Client: What surface of the target does the binder cover?

Consultant: Mostly loops, with adjoining strands and short helical turns, on a fibronectin type-III domain-containing protein from Ciona intestinalis. All structures and outcomes here are a model's predictions, plausible but untested by experiment.

Client: The target sequence is: MSVVSSYSSSTNNPNIVCPMLINELPSVTDVRSNSIVFNVSDIMTSQPNHCVSSTSVYSFLYKQTNSNYIEQSTTLFSFTATLIGLNPNVNYEVKFTIHCFYADSSSQVMSLPVYITTKCK

The starting design, a 93-residue minibinder, is: DDEEDEEEEILITIVKVGKKIKGLVDKEVKEIVKENPNISEKEFGKLIKKRIKKIVEKEVKKLGNEKVRKKIKKKAQDQVFLAKKFFRYLKQQ

Here is the predicted structure of the unmutated complex.
């Protein structure tokens, strides 16, 4: 039931690509005061082969409690990616999303959230 | 811990150069497949490793910060896997 809610608002519009919610989390490899390092290799290795092209958009969606999501794009240059510009000693909710573009097709996947508190300075 | 010591400017530079390297690698994959339509994945892997090394060295040579150069070289190791994955897609078409 809850998985259906992530798709339902988009499925009635033929021109809108609804993100596919995946049961994967970005792996946290380091937590700092102003940044968090993730490994997204598990998410990336499961994607269709064309989605690793440079035309695809890879982003973190992150927020504090009672805030709107902020998007920070990154690159599929490496399986490790760093979310930067964070405040110290703050609990963030973080998702990883891939908007796959190649030729005339597009699709989007979105991870489950992880909750990480940045270190004090 | 390299990430703990880095200024935000350095991290932004790594992302910017990484995007360029990724684009150049993708172009190289397309060119190899076009010029060698019957290339095996094994032969492709050997070739793309050499091409990625050249691309990375050329792009990092432009940078003045050796710490940034080393980080980009280390991160670029993942490009071999990603290039093979993109190669598989192109061969299916």
């Amino acid at each position: 039931m809850s998985v259906v809610s992530s798709y339902s608002s988009s499925t009635n519009n033929p021109n809108i690509v609804c993100p596919m919610l995946i049961n994967e989390l970005p792996s946290v490899t380091d937590v700092r005061s102003n940044s968090i390092v993730f490994n997204v290799s598990d998410i990336m290795t499961s994607q269709p082969n064309h989605c690793v092209s440079s035309t695809s958009v890879y982003s973190f969606l992150y927020k504090q409690t009672n805030s709107n999501y902020i998007e920070q794009s990154t690159t599929l240059f490496s399986f490790t990616a760093t979310l930067i510009g964070l405040n110290p000693n703050v609990n963030y909710e973080v998702k990883f999303t891939i908007h796959c573009f190649y030729a005339d097709s597009s699709s989007q996947v979105m991870s489950l959230p992880v909750y990480i508190t940045t270190k004090c300075k | 811990d390299d990430e703990e010591d880095e200024e935000e400017e350095i991290l932004i530079t790594i992302v910017k150069v990484g995007k360029k390297i990724k684009g150049l690698v993708d172009k190289e994959v397309k060119e190899i497949v076009k010029e060698n339509p019957n290339i095996s994945e094994k032969e492709f892997g050997k070739l793309i490793k050499k091409r990625i090394k050249k691309i990375v060295e050329k792009e990092v040579k432009k940078l003045g910060n050796e710490k940034v150069r080393k980080k980009i070289k280390k991160k670029a190791q993942d490009q071999v896997f990603l290039a093979k994955k993109f190669f598989r897609y192109l061969k299916q078409q």

Each design edits the parent, meaning the best binder so far. First come Lys75Gly and Phe86Gln, in helix 3. What do the old residues touch?

Consultant: Lys75 lies against target Phe77 and Ser78 and hydrogen-bonds to Thr80; Phe86 rests on target Ser53 and Tyr102. Predicted binding is weaker with these edits. Gln86 hydrogen-bonds to target Ser54, but Gly75 makes little contact and the binder shifts. Losing the long lysine probably costs more than the glutamine returns.

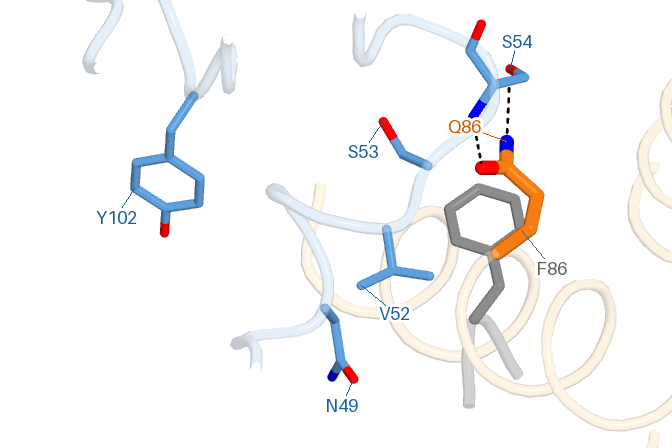
Phe86Gln near target Ser53, Ser54 and Tyr102, with the old side chain gray, the new one orange and target residues blue. Each close-up shows one of several predicted models, with close polar atoms joined by dashes; the description keeps to bonds found in a majority of the models.

Client: What about Phe86Gln with Leu82Phe?

Consultant: Leu82, also in helix 3, sits among target Val52, Leu76 and Phe79. This pair is expected to enhance affinity, and becomes the parent. Phe82 keeps those neighbors and adds target Ser78, while Gln86 hydrogen-bonds to the backbone of target Ser54. The larger ring may fill the hydrophobic patch better, with an amide suiting the serines alongside.

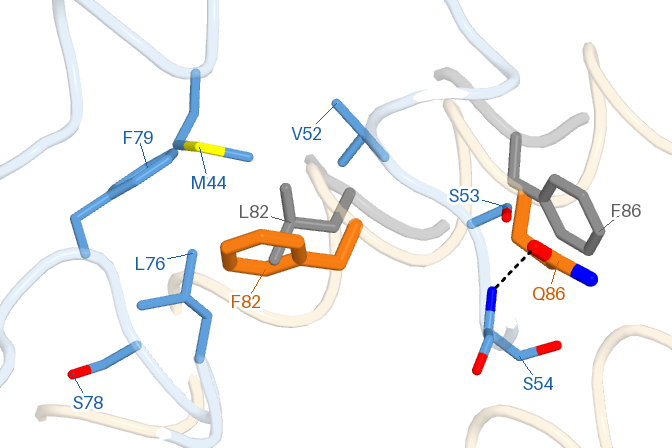
Leu82Phe and Phe86Gln beside target Val52, Ser54, Leu76 and Phe79.

Client: And Lys22Ser with Asp26Gly, in helix 1?

Consultant: Lys22 leans on target Thr75 and Leu76, and Asp26 on target Ser54. The edits are predicted to destabilize the complex greatly. Both replacements only graze the target, and Gln86 loses its hydrogen bond. These short residues probably cannot span the gap, and glycine may also loosen the helix.

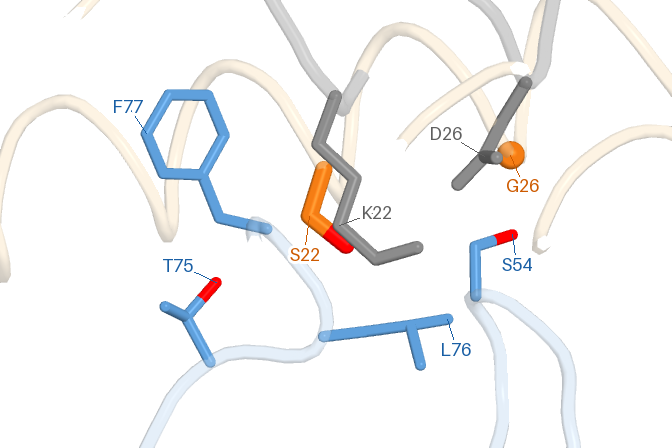
Lys22Ser and Asp26Gly facing target Ser54, Thr75 and Leu76.

Client: How do Ile72Trp and Lys75Tyr fare?

Consultant: Ile72 and Lys75 both contact target Phe77 from helix 3. Predicted binding is much weaker. Tyr75 still meets that ring, but Trp72 finds no lasting contact, and the binder's Ile21 and Ala76 lose theirs. Bulky aromatics seem to disturb the fit around it.

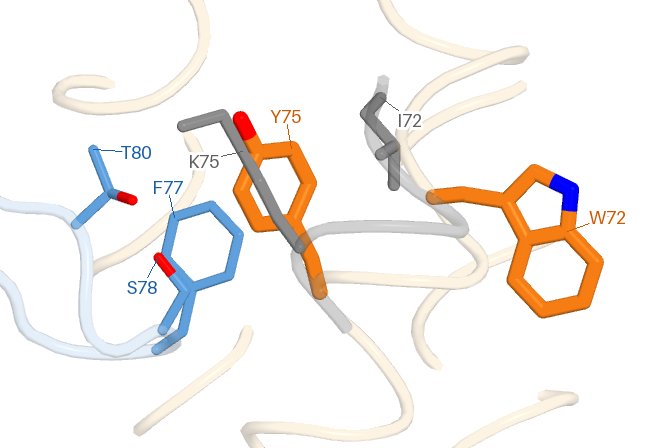
Ile72Trp and Lys75Tyr near target Phe77, Ser78 and Thr80.

Client: What happens with Ala76Gly and Gln86Phe?

Consultant: Ala76, in helix 3, touches target Phe77, and Gln86 bonds to the backbone of target Ser54. Together the edits are expected to reduce affinity. Gly76 scarcely reaches the ring, and Phe86 lies on the target serines without a hydrogen bond. Either the missing methyl group or the missing amide could be responsible.

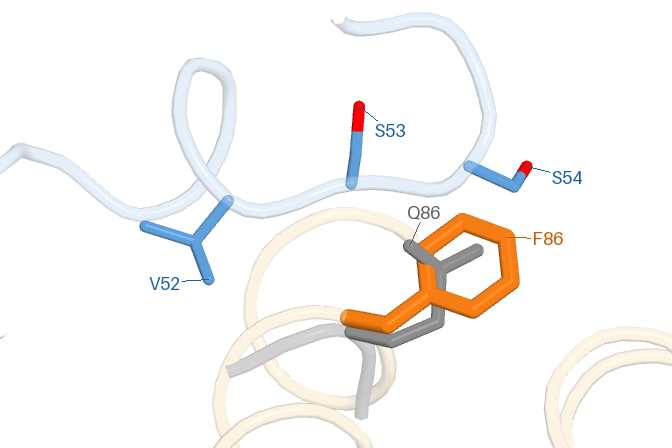
Gln86Phe beside target Val52, Ser53 and Ser54.

Client: What of Ile21Leu with Lys85Val?

Consultant: Ile21, in helix 1, contacts target Phe77. Lys85, in helix 3, lies along target Asn49 and Val52, hydrogen-bonding to Asn49 and the Gln47 backbone. Predicted binding is sharply reduced. Leu21 keeps its contact, whereas Val85 touches target Val52 and Ser53 but cannot replace the hydrogen bonds, the likelier cause.

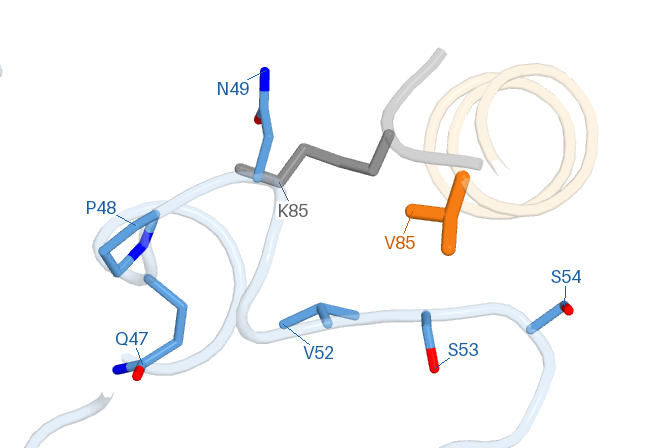
Lys85Val near target Gln47, Asn49, Val52 and Ser53.

Client: Suppose Lys22Ser is paired with Lys75Ser.

Consultant: Lys22 covers target Thr75 and Leu76, while Lys75 reaches target Phe77, Ser78 and Thr80. A large drop in affinity is expected. Ser22 hardly meets the target, Ser75 retains only Phe77, and Gln86 loses its contacts. A lysine's long hydrocarbon stem offers a packing surface that serine lacks, which may explain it.

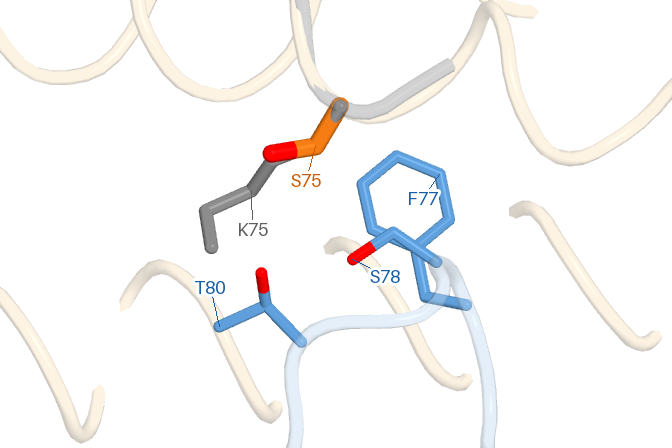
Lys75Ser beside target Phe77, Ser78 and Thr80.

Client: And Ala76Pro with Gln92Glu?

Consultant: Ala76 sits against target Phe77, and Gln92, late in helix 3, just brushes target Asn49. The pair is predicted to destabilize the complex. Glu92 gains a hydrogen bond to target Asn49, but Pro76 has no stable contact, and Lys75 lets go of target Phe77 and Thr80. Proline probably distorts the helix here.

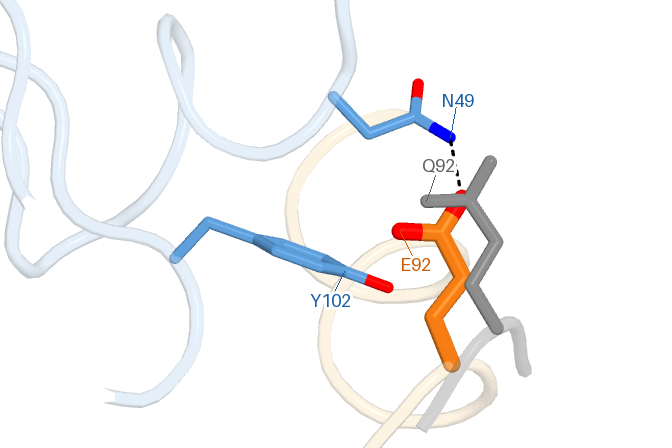
Gln92Glu near target Asn49 and Tyr102.

Client: What do Asp26Glu and Ala76Ile do?

Consultant: Asp26 meets target Ser54, and Ala76 target Phe77. Predicted binding is far weaker, and the binder cannot be placed reliably, so there are no new contacts to read. Branched isoleucine might crowd the ring, although the longer acid could contribute too.

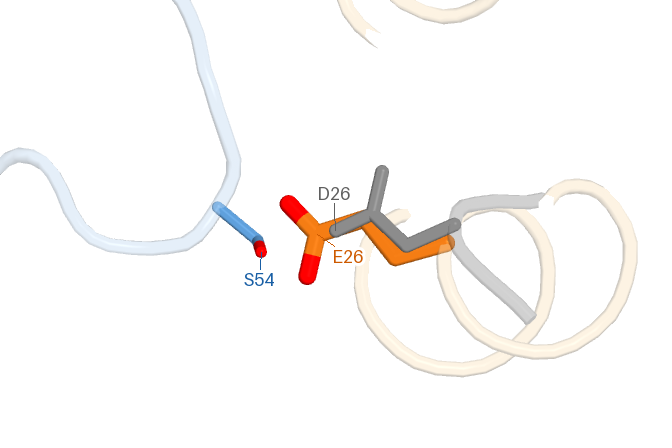
Asp26Glu beside target Ser54.

Client: How about Leu11Phe and Asp78Phe?

Consultant: Leu11, in helix 1, skims target Ile84. Asp78, in helix 3, contacts target Ser78 and Phe79 and hydrogen-bonds to the latter's backbone. These edits are expected to reduce affinity severely, leaving the binder's position uncertain. A phenyl ring cannot make that hydrogen bond, which is one plausible cause.

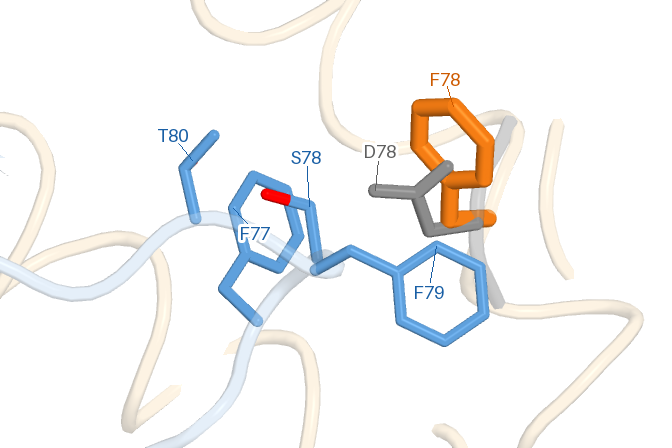
Asp78Phe near target Phe77, Ser78, Phe79 and Thr80.

Client: And Asp78Glu with Tyr89Ala?

Consultant: Asp78 holds the backbone of target Phe79, while Tyr89, in helix 3, spreads over target Asn49, His50, Ser53 and Tyr102. Predicted binding is reduced. Glu78 preserves the aspartate's contacts, but Ala89 touches only Asn49, and Gln86 loses its hold. Removing the broad ring is the likely cost.

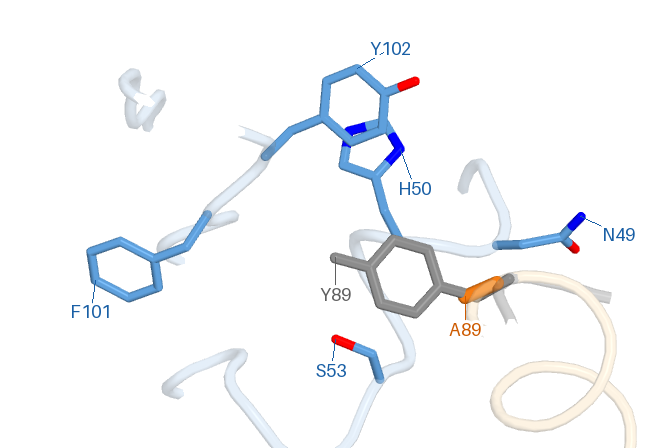
Tyr89Ala facing target Asn49, His50, Ser53 and Tyr102.

Client: What if Asp78Glu comes with Glu7Phe?

Consultant: Glu7, in helix 1, has no consistent partner on the target; Asp78 has the backbone bond just described. This design is predicted to stabilize the complex and becomes the parent. Glu78 keeps that bond, Phe7 lies against target Arg32, and the binder's Glu4 forms a salt bridge with the same arginine. Tyr89 gains a bond to the backbone of target Phe101, though Lys75 loses its bond to target Thr80. Aromatic rings pair well with arginine, so Phe7 may supply the gain, but neither edit is seen alone.

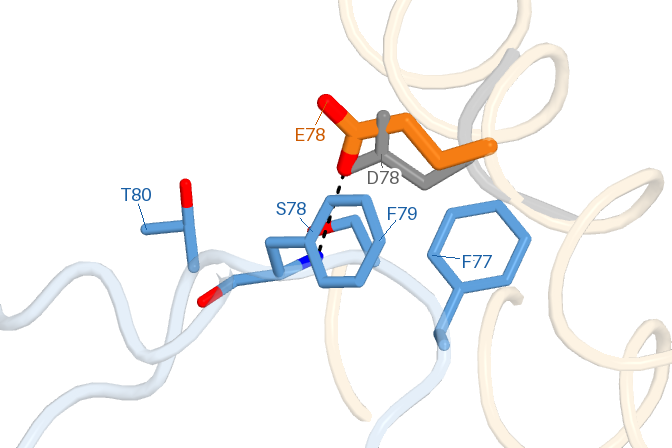
Asp78Glu beside target Ser78 and Phe79.

Client: Where do Asp26Pro and Lys85Gln lead?

Consultant: Asp26 rests on target Ser54, and Lys85 bonds to target Gln47 and Asn49. Predicted binding is greatly reduced. Pro26 still touches the serine, and Gln85 still touches target Asn49 and Val52, but the hydrogen bonds vanish and Phe82 slips off much of its patch. Glutamine may lack the necessary reach or charge, and proline may bend helix 1.

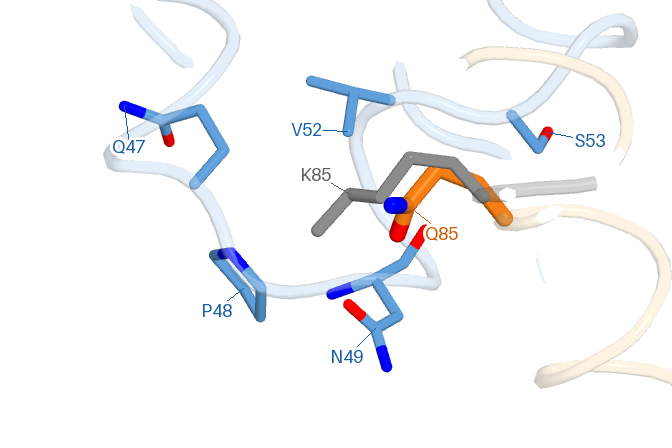
Lys85Gln near target Gln47, Asn49 and Val52.

Client: And Val15Gln with Lys61Ala?

Consultant: Neither Val15, in helix 1, nor Lys61, in helix 2, makes steady contact with the target. Predicted binding is essentially unchanged, so the parent stays. The replacements make no steady contact either, which probably explains the tolerance.

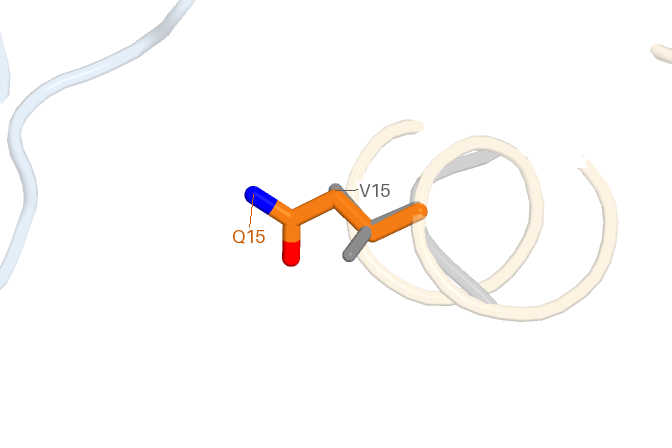
Val15Gln, with no target residue near enough to draw.

Client: What follows from Phe82Gly and Gln86Val?

Consultant: Phe82 sits among target Val52, Leu76, Ser78 and Phe79, and Gln86 now hydrogen-bonds to both the backbone and side chain of target Ser54. The edits are predicted to destabilize the complex severely, with no dependable binding arrangement. Glycine would leave the hydrophobic patch uncovered, and valine offers no side-chain hydrogen bonds.

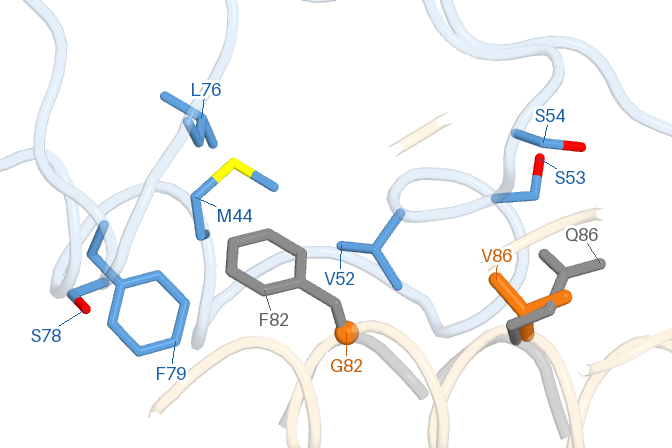
Phe82Gly and Gln86Val near target Val52, Ser54, Leu76 and Phe79.

Client: And Ala76Met with Gln86Leu?

Consultant: Ala76 adjoins target Phe77, and Gln86 lies on target Ser53 and Ser54. Expected affinity falls steeply, and the binder's placement is again unclear. Methionine may be too large beside the ring, while leucine has roughly glutamine's size without its polar tip.

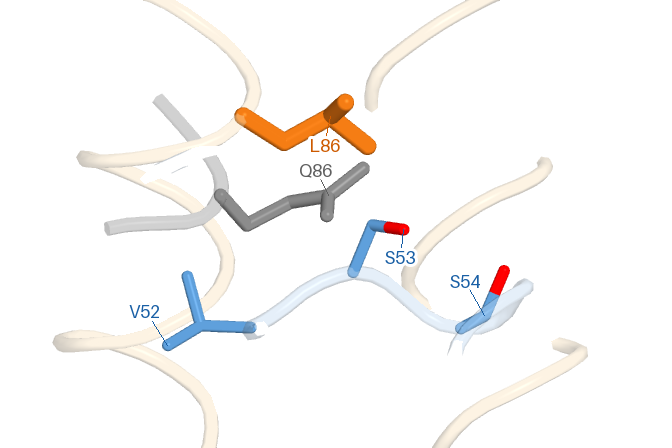
Gln86Leu beside target Val52, Ser53 and Ser54.

Client: How do Phe7Tyr and Leu11Glu compare with the parent?

Consultant: Phe7 lies on target Arg32, and Leu11 now contacts target Thr82. Predicted binding is weaker. Tyr7 keeps the arginine contact and Glu11 adds a hydrogen bond to the threonine, but Glu4 loses its salt bridge. That loss, or the cost of partly burying a charge, may outweigh the new bond.

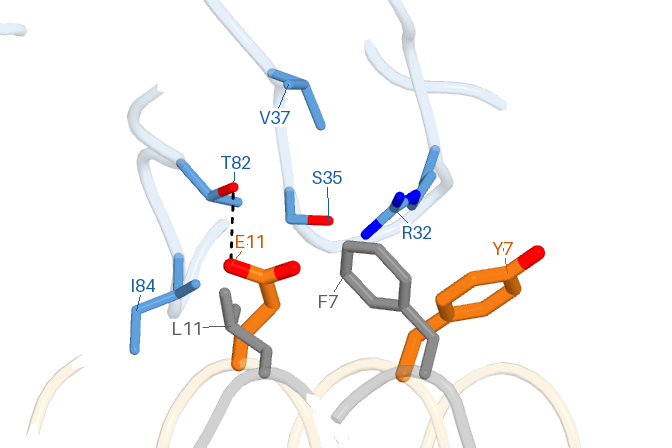
Phe7Tyr and Leu11Glu near target Arg32, Val37, Thr82 and Ile84.

Client: Which design is best overall?

Consultant: The one carrying Glu7Phe, Asp78Glu, Leu82Phe and Phe86Gln. Its predicted binding is far stronger than the starting design's, and its interface is modelled with confidence.

Its sequence is: DDEEDEFEEILITIVKVGKKIKGLVDKEVKEIVKENPNISEKEFGKLIKKRIKKIVEKEVKKLGNEKVRKKIKKKAQEQVFFAKKQFRYLKQQ

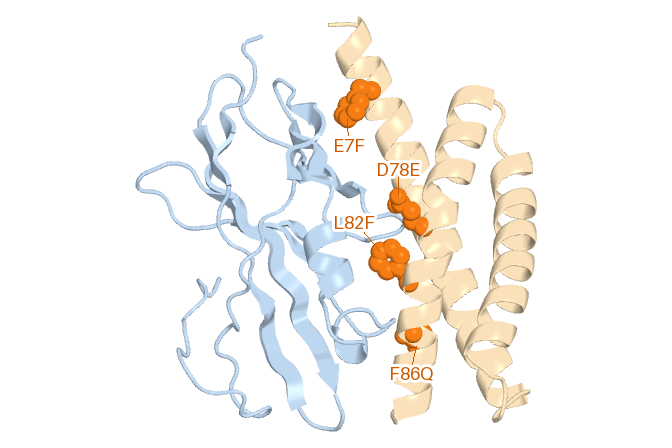
The final complex, with the target pale blue, the binder pale orange and side chains that differ from the start as orange spheres.

Client: So what does this target want from a binder?

Consultant: The edits came in pairs, so single-position preferences are inferences. The predictions favor a hydrophobic core, with binder Phe82 on target Val52, Leu76 and Phe79, and binder Ile21, Ile72 and a small Ala76 around target Phe77. Long lysines at binder positions 22 and 75 flank it.

Around that core, they favor polar side chains that reach the target's backbone: an acid at 78 for Phe79, lysine at 85 for Gln47 and the Asn49 side chain, and glutamine at 86 for Ser54. Aromatic rings suit the ends, with binder Tyr89 over target His50 and Tyr102, and binder Phe7 beside Glu4 at target Arg32.

They argue against shortening those lysines, putting glycine or proline in the contacting helices, crowding target Phe77 with larger residues, and trading hydrogen-bonding side chains at 78, 85 or 86 for nonpolar ones.